Student: The target is the phage gp6-like head-tail connector protein from Rhizobiaceae.

Target sequence: MDQTRRFDDLDGGEAAGTARLNLEARMTVLEIVSITSLAMALDTSENANVDHAKGIASLILDTVHHRCRELGMTDEGSQSAHRYADELLSTALLSLYPNG

Starting minibinder: SSPKEMIKEALREVVEFEEDVKEIRKELIVIKKLLKKAVRKAGKKTGLVKFIKKILKKIDEVYDMALEALAEVEEEVKAEEAAAQ

The predicted pose of the binder on its target:
């Protein structure tokens, strides 16, 4: 059976594919963020500062990018994951360092 | 290529998506457990606790998104099935 044909003639197939892509992107980000959050909670370092946190956020974004490539996500899926991760990380930085 | 064969293939994709939603639920439960542990360990780090609680709400939103998408796809395929008969 040749799998090159798509659900182009059925609306349900395209909607399912789009939803699957979006859900995969969000799951990837939540997994990475949850592991990072636990690591930060366990970190007893007294040297936490905004520059260090920004460095960690940049590493998380790079990790999301590489993970999306490993999973074979489309460019659209990878961009969705990156935007979602950026939103979550920006919220975290404001919560941790509200003045900057 | 025939309408019946296209509908059968769409139904297979719905079943596969349904299984994906079940797997997503299992993974979200694991993530929730990790985040609840992170809240307990974060203690006095109120900014981190606030962020983790926002992530916990996002988990609920993602599962709701999965259920809504599945229901939409199932409804559309059933409507096309009925129209083809």
């Amino acid at each position: 059976m040749d799998q090159t044909r798509r659900f182009d003639d059925l609306d349900g197939g395209e909607a399912a594919g789009t939803a699957r892509l979006n859900l995969e992107a969000r799951m990837t980000v939540l997994e990475i963020v949850s592991i990072t959050s636990l690591a930060m909670a366990l970190d007893t370092s007294e040297n936490a500062n905004v520059d260090h946190a920004k460095g960690i956020a940049s590493l998380i974004l790079d990790t999301v990018h590489h993970r999306c490539r490993e999973l074979g996500m489309t460019d659209e899926g990878s961009q969705s994951a990156h935007r979602y991760a950026d939103e979550l990380l920006s919220t975290a930085l404001l919560s941790l360092y509200p003045n900057g | 290529s025939s309408p019946k064969e296209m509908i059968k293939e769409a139904l297979r994709e719905v079943v596969e998506f349904e299984e994906d939603v079940k797997e997503i639920r299992k993974e979200l439960i694991v993530i929730k457990k990790l985040l609840k542990k992170a809240v307990r360990k974060a203690g006095k780090k109120t900014g981190l606790v606030k962020f983790i609680k926002k992530i916990l709400k996002k988990i609920d939103e993602v599962y709701d998104m999965a259920l809504e998408a599945l229901a939409e796809v199932e409804e559309e395929v059933k409507a096309e099935e009925a129209a083809a008969q």

Tutor: All structures and binding changes here are computed predictions, unconfirmed by measurement.

Student: If the first trial swaps in I31R, L34I and G47R, does the binder hold on any differently?

Tutor: Yes, it is predicted to hold on better. Binder R31 keeps isoleucine's contacts with target L30 and E31, reaches S34, and pairs its positive charge with E31. Binder I34 sits closer against target S34 and L38, while binder R47 hydrogen-bonds to the backbone of target L96 and rests against Y97. Any of these could help, and together they form the parent, the design that the next trial builds on.

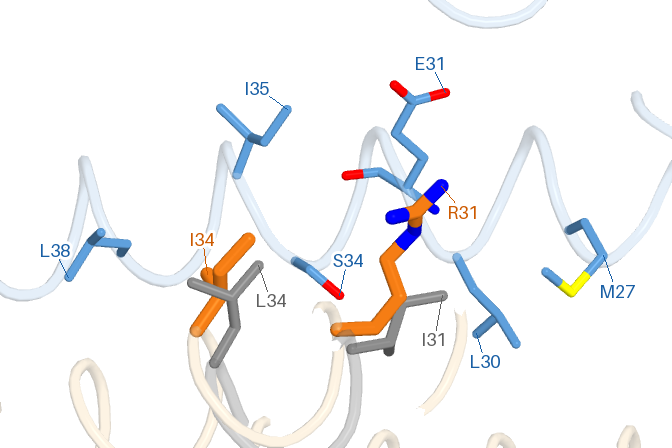
I31R and L34I near target L30, E31, S34 and L38, with old side chains gray, new ones orange and target residues blue. Only one of the repeated predictions is pictured each time, with dashes for its possible hydrogen bonds; the description keeps to bonds found in a majority of the models.

Student: Do A42W and R47G make the binder less effective?

Tutor: Yes, far less, by prediction. In the parent, A42 grazes target A41 and R47 bonds to target L96. The variant cannot be placed reliably, so I can only infer that tryptophan crowds the interface, that the arginine is missed, or both.

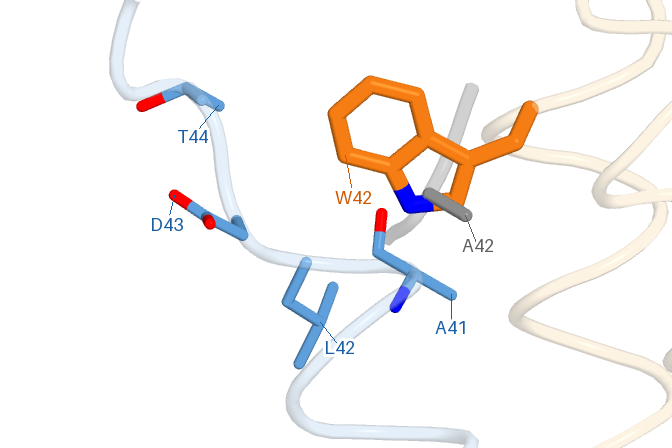
A42W near target A41, L42 and D43.

Student: How does binding shift, if at all, with E27I?

Tutor: Predicted binding shifts sharply downward. Binder E27 lies against target M27, which might seem a good partner for isoleucine, yet no dependable complex emerges. Perhaps branching near the backbone fits poorly here, but the contacts cannot tell us.

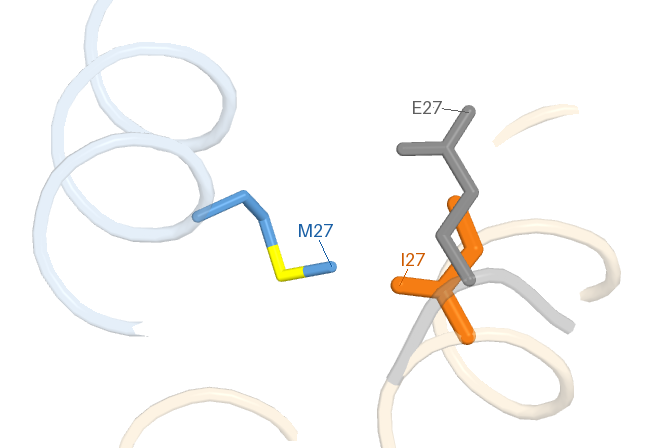
E27I beside target M27.

Student: What is the expected outcome of A38M, F51Y and A69W?

Tutor: Likely much impaired relative to the parent. There, binder A38 meets target L38, binder F51 nestles against target V33, L89 and A92, and binder A69 skims target A19. The variant's arrangement is uncertain. Enlarging the alanines may cause clashes, and tyrosine's hydroxyl may be unwelcome among nonpolar neighbours.

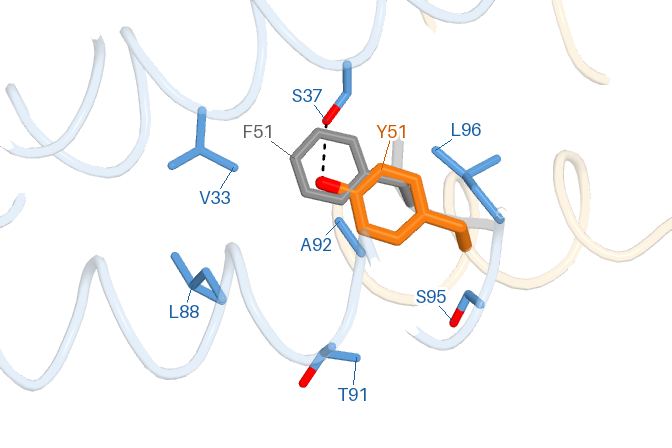
F51Y near target V33, L88 and A92.

Student: With K41M, K45R and K54R, does the hold change?

Tutor: Yes, the modelled hold weakens. Binder M41 still meets target A41 and L42, binder R45 keeps the hydrogen bonds to the target backbone at M40, A41 and D43, and binder R54 remains peripheral. Such similar contacts don't explain the decline.

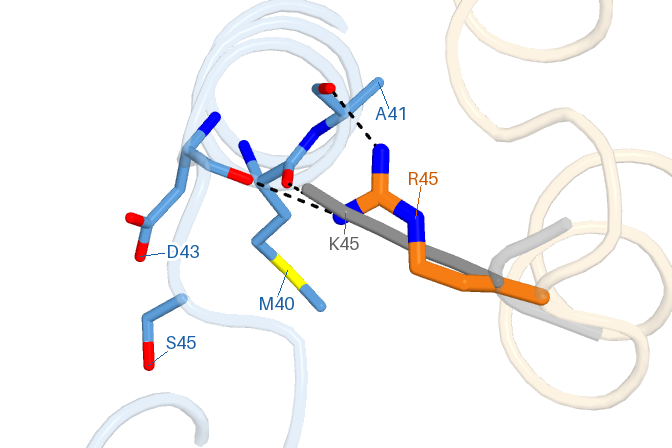
K45R near target M40, A41 and D43.

Student: Does R31D render the binder less effective?

Tutor: Yes, it is computed to be far less effective. The parent's R31 forms a salt bridge with target E31. There is no trustworthy structure for the variant, but aspartate is shorter and negative, so it probably sacrifices packing and turns attraction into repulsion.

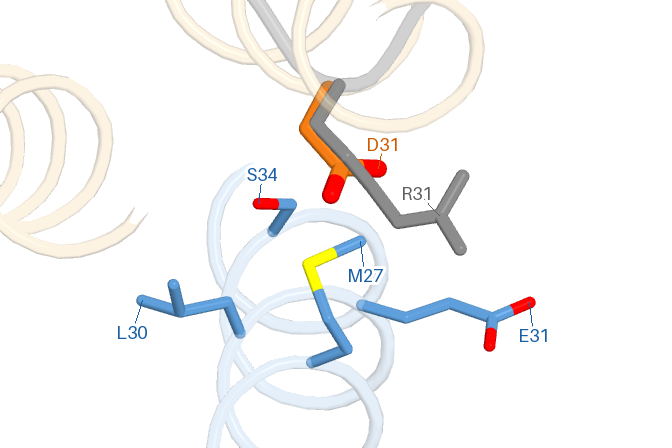
R31D near target L30, E31 and S34.

Student: Can you tell me whether binding shifts with K58A?

Tutor: It shifts upward in the prediction, making this the new parent. Binder K58 leans on target L88, whereas alanine only brushes target L30, Y84 and L88. Elsewhere, binder E16 gains a salt bridge with target R20, and binder F17 and K54 pick up target A19 and A92, respectively. Removing a long, charged chain from a largely nonpolar patch may let the helices settle better.

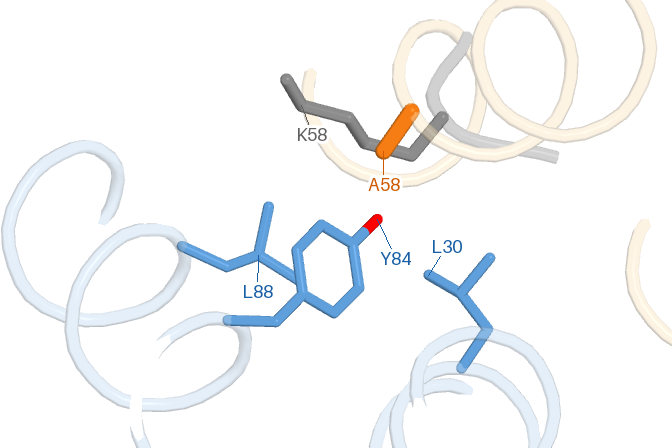
K58A near target L30, Y84 and L88.

Student: What should I expect from F17L?

Tutor: Binding is likely far poorer than the parent's. The binder's F17 ring spans target A19, R20 and L23, while leucine retains only R20. Distant contacts also disappear, including the bond from binder K45 to the backbone of target M40. The broad aromatic face seems to cover a surface that leucine cannot.

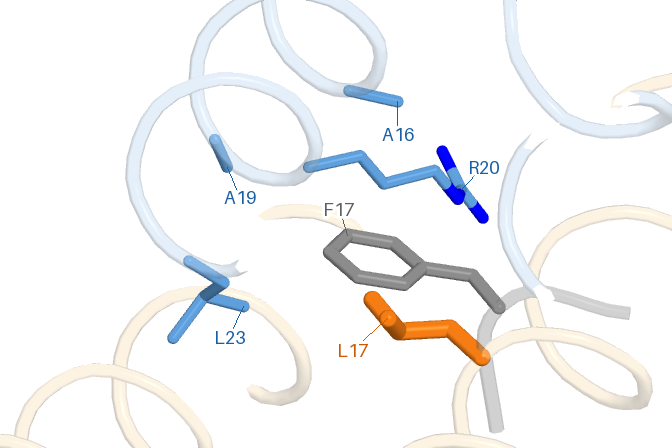
F17L near target A19, R20 and L23.

Student: If we swap in R31H, does the binder hold on differently?

Tutor: Yes, it is predicted to lose much of its hold. Histidine still touches target E31 and S34, but gives up arginine's salt bridge to E31, its packing against L30 and its hydrogen bond to the M27 backbone. Being shorter and mostly neutral, histidine probably lacks both the reach and the charge.

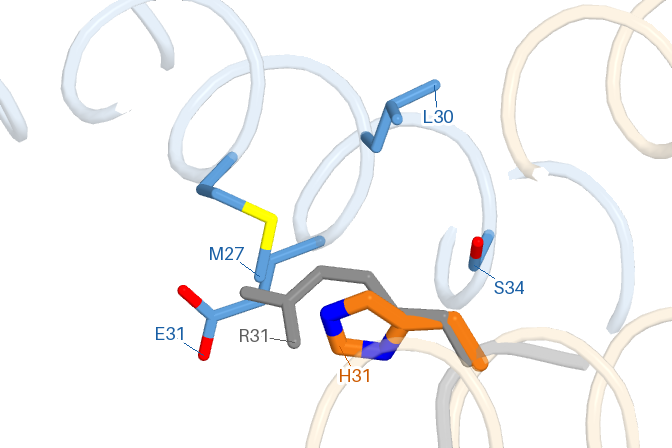
R31H near target M27, L30, E31 and S34.

Student: Is the binder less effective with E16T and E27R?

Tutor: Yes, less effective, as modelled. Binder T16 loses glutamate's salt bridge with target R20. Binder R27 stays against target M27 and gains a bridge to target E31. That new pairing may add little because binder R31 already engages the same glutamate in the parent, but neither replacement is isolated.

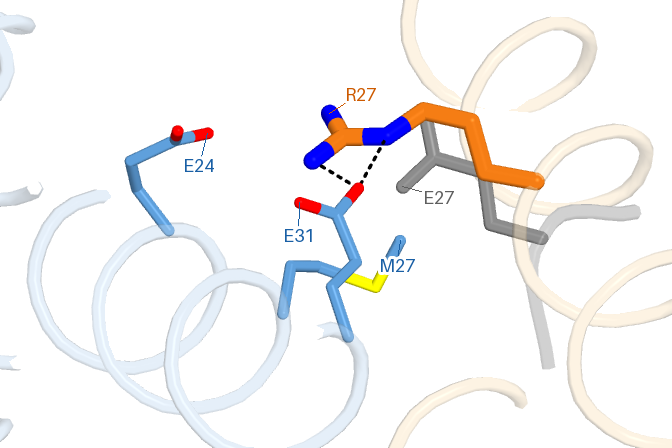
E27R near target E24, M27 and E31.

Student: Which way, if any, does binding move with K37L, L48V and K54L?

Tutor: Computed binding moves downward. Binder L37 loses lysine's contact with target L38, while binder V48 still meets target M40 and A41, and binder L54 still meets target A92. Some contacts appear elsewhere, but the first helix loses others with target A19, R20 and L23. Lysine's long hydrocarbon stem may offer useful reach at binder position 37, though the cause remains open.

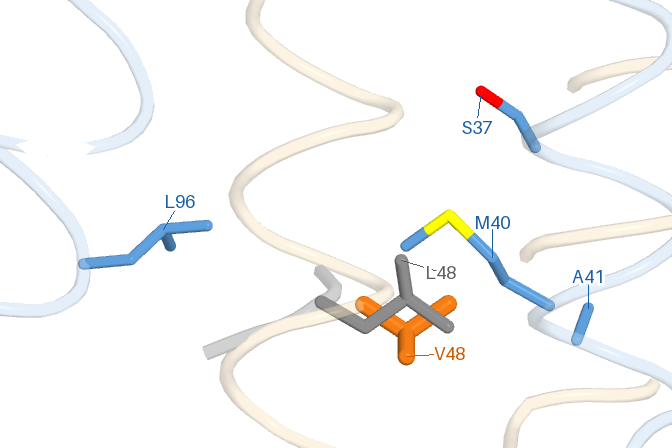
L48V near target S37, M40, A41 and L96.

Student: What is the expected result of E13D, E16D and K54E?

Tutor: Likely impaired relative to the parent. Binder position 13 stays marginal, D16 gives up the salt bridge with target R20, and binder E54 keeps the contact with target A92. Binder F51 also trades target V33 for M40. Either the shorter acids or the charge reversal could be responsible.

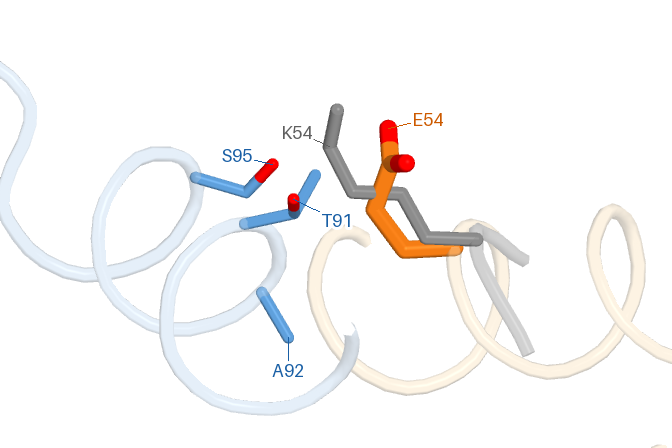
K54E near target T91, A92 and S95.

Student: Do R47G and A58K alter the binder's hold?

Tutor: Yes, the predicted hold is far weaker. Binder G47 loses arginine's hydrogen bond and packing with target L96. Binder K58 returns to target L88, and the contacts with target R20 and A92 that came with alanine vanish. Undoing K58A presumably explains some of the drop, and its size suggests that R47 matters too.

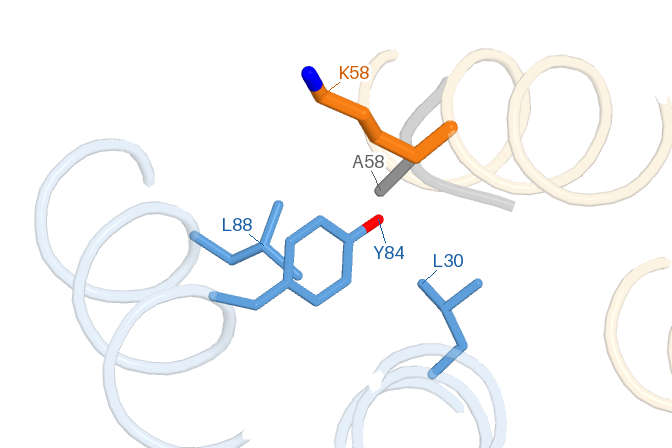
A58K near target L30, Y84 and L88.

Student: Do R31M and L48A leave the binder less effective?

Tutor: Yes, far less, according to the prediction. Binder M31 preserves packing with target L30, E31 and S34, but loses the salt bridge and backbone hydrogen bond. Binder A48 no longer reaches target M40 and A41. Polar anchoring and nonpolar packing go together here, so I cannot divide the blame.

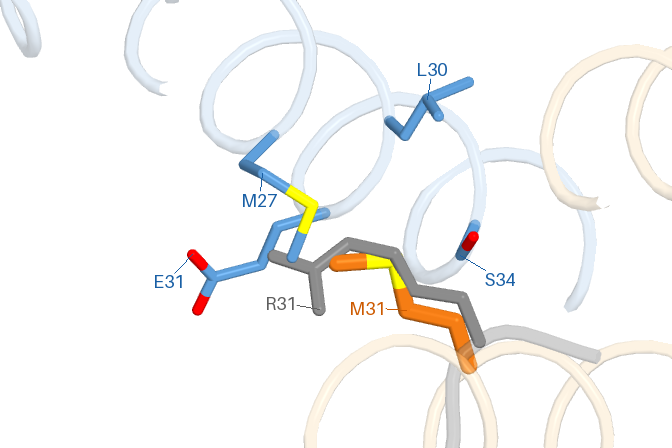
R31M near target M27, L30, E31 and S34.

Student: Does binding shift at all with S1E?

Tutor: Predicted binding doesn't appreciably shift, and the parent stays. Neither residue at the binder's tip makes lasting contact with the target. The bridge between binder E16 and target R20 drops out, as does the contact between binder F17 and target A19, which suggests that neither is essential.

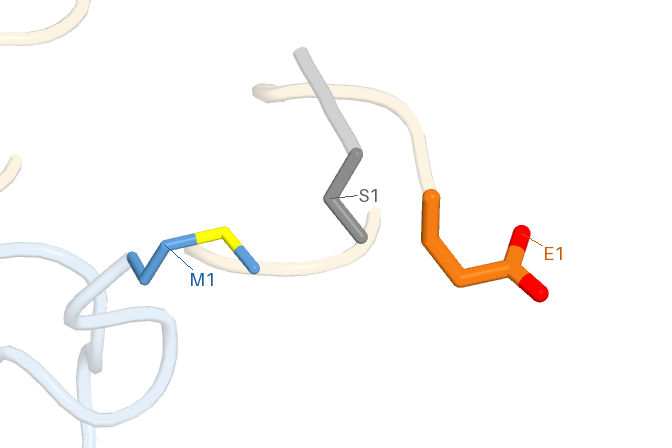
S1E with target M1.

Student: How are E27R and V62E expected to compare with the parent?

Tutor: Likely greatly impaired. Binder R27 adds a salt bridge with target E24, and binder E62 adds one with target R26, both keeping their packing partners. However, binder A66 leaves target L23, and binder K45 loses its bond to target M40. Burying a charge beside target L30 may cost more than the bridges repay, though R27 could also contribute.

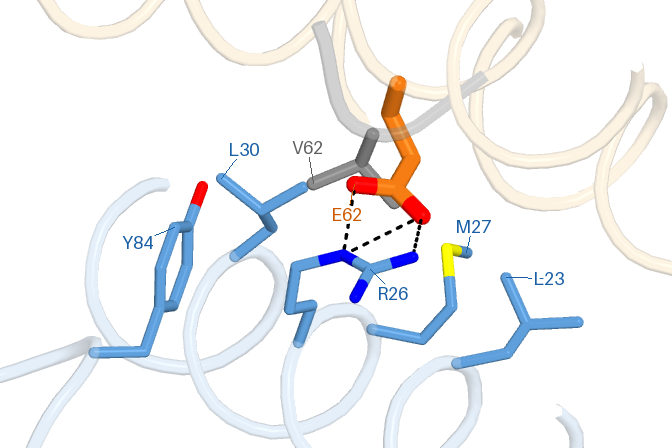
V62E near target L23, R26 and L30.

Student: If we bring in A42V, L48Y and A58V, is the hold any different?

Tutor: Yes, it is expected to be much weaker. In the parent, L48 rests on target M40 and A41, while both alanines lightly touch the target. Every replacement adds bulk, so crowding is plausible, but no reliable bound structure is available to show it.

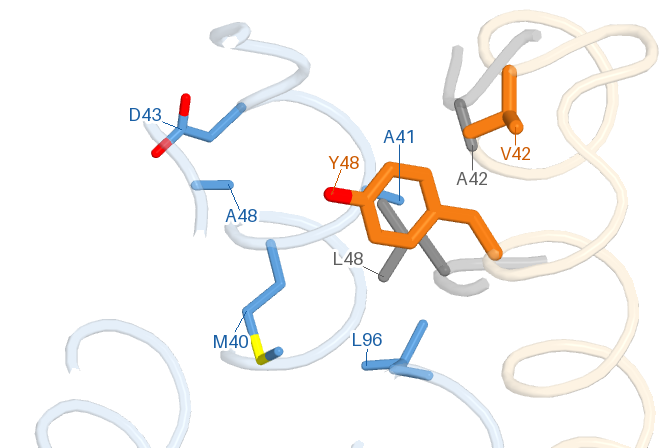
L48Y and A42V near target M40, A41, D43 and L96.

Student: Do V39L and L48V render the binder less effective?

Tutor: No, it is predicted to be more effective, and both are kept. Binder V48 retains leucine's contacts with target M40 and A41, while binder position 39 has no stable target contact before or after. Binder F51 gains target M40 as binder K45 loses its bond there. The contacts don't clearly explain the gain. Since L48V also appears in a losing trial, L39 may help by adjusting the binder's internal packing.

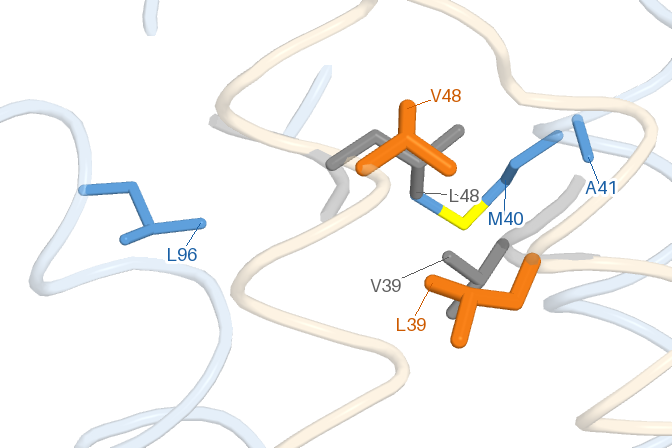
L48V and V39L with target M40, A41 and L96.

Student: Which design is best overall?

Tutor: The one carrying I31R, L34I, V39L, G47R, L48V and K58A. It is predicted to bind far better than the start, with a confidently modelled interface.

Its sequence: SSPKEMIKEALREVVEFEEDVKEIRKELIVRKKILKKALRKAGKKTRVVKFIKKILKAIDEVYDMALEALAEVEEEVKAEEAAAQ

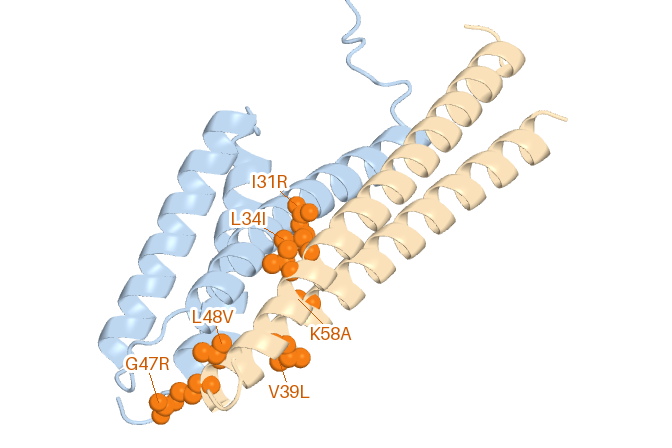
The whole final complex, with the target pale blue, the binder pale orange and side chains that differ from the start as orange spheres.

Student: What does this target want from a binder?

Tutor: The predictions favor two helices covering a largely nonpolar surface, with well-placed polar anchors. The clearest preferences are arginine at binder position 31, reaching target E31 and the M27 backbone, phenylalanine at binder 17 against target R20 and L23, and alanine over lysine at binder 58. Glutamate also beats isoleucine at binder 27.

Combined replacements give weaker support for binder R47 at the backbone of target L96, a medium nonpolar residue at binder 48 against target M40 and A41, and keeping binder F51 and V62. In the modelled complex, binder D20 also pairs with target R20, binder K45 bonds to the target backbone, and binder I24, L28, I34, I55 and M65 extend the packing.

The predictions disfavor aspartate or histidine at binder 31, leucine at 17 and, more tentatively, added bulk at the alanines facing the target or a charge at 62. They also caution against judging a replacement by its salt bridges alone, since a design can gain them and still have weaker predicted binding.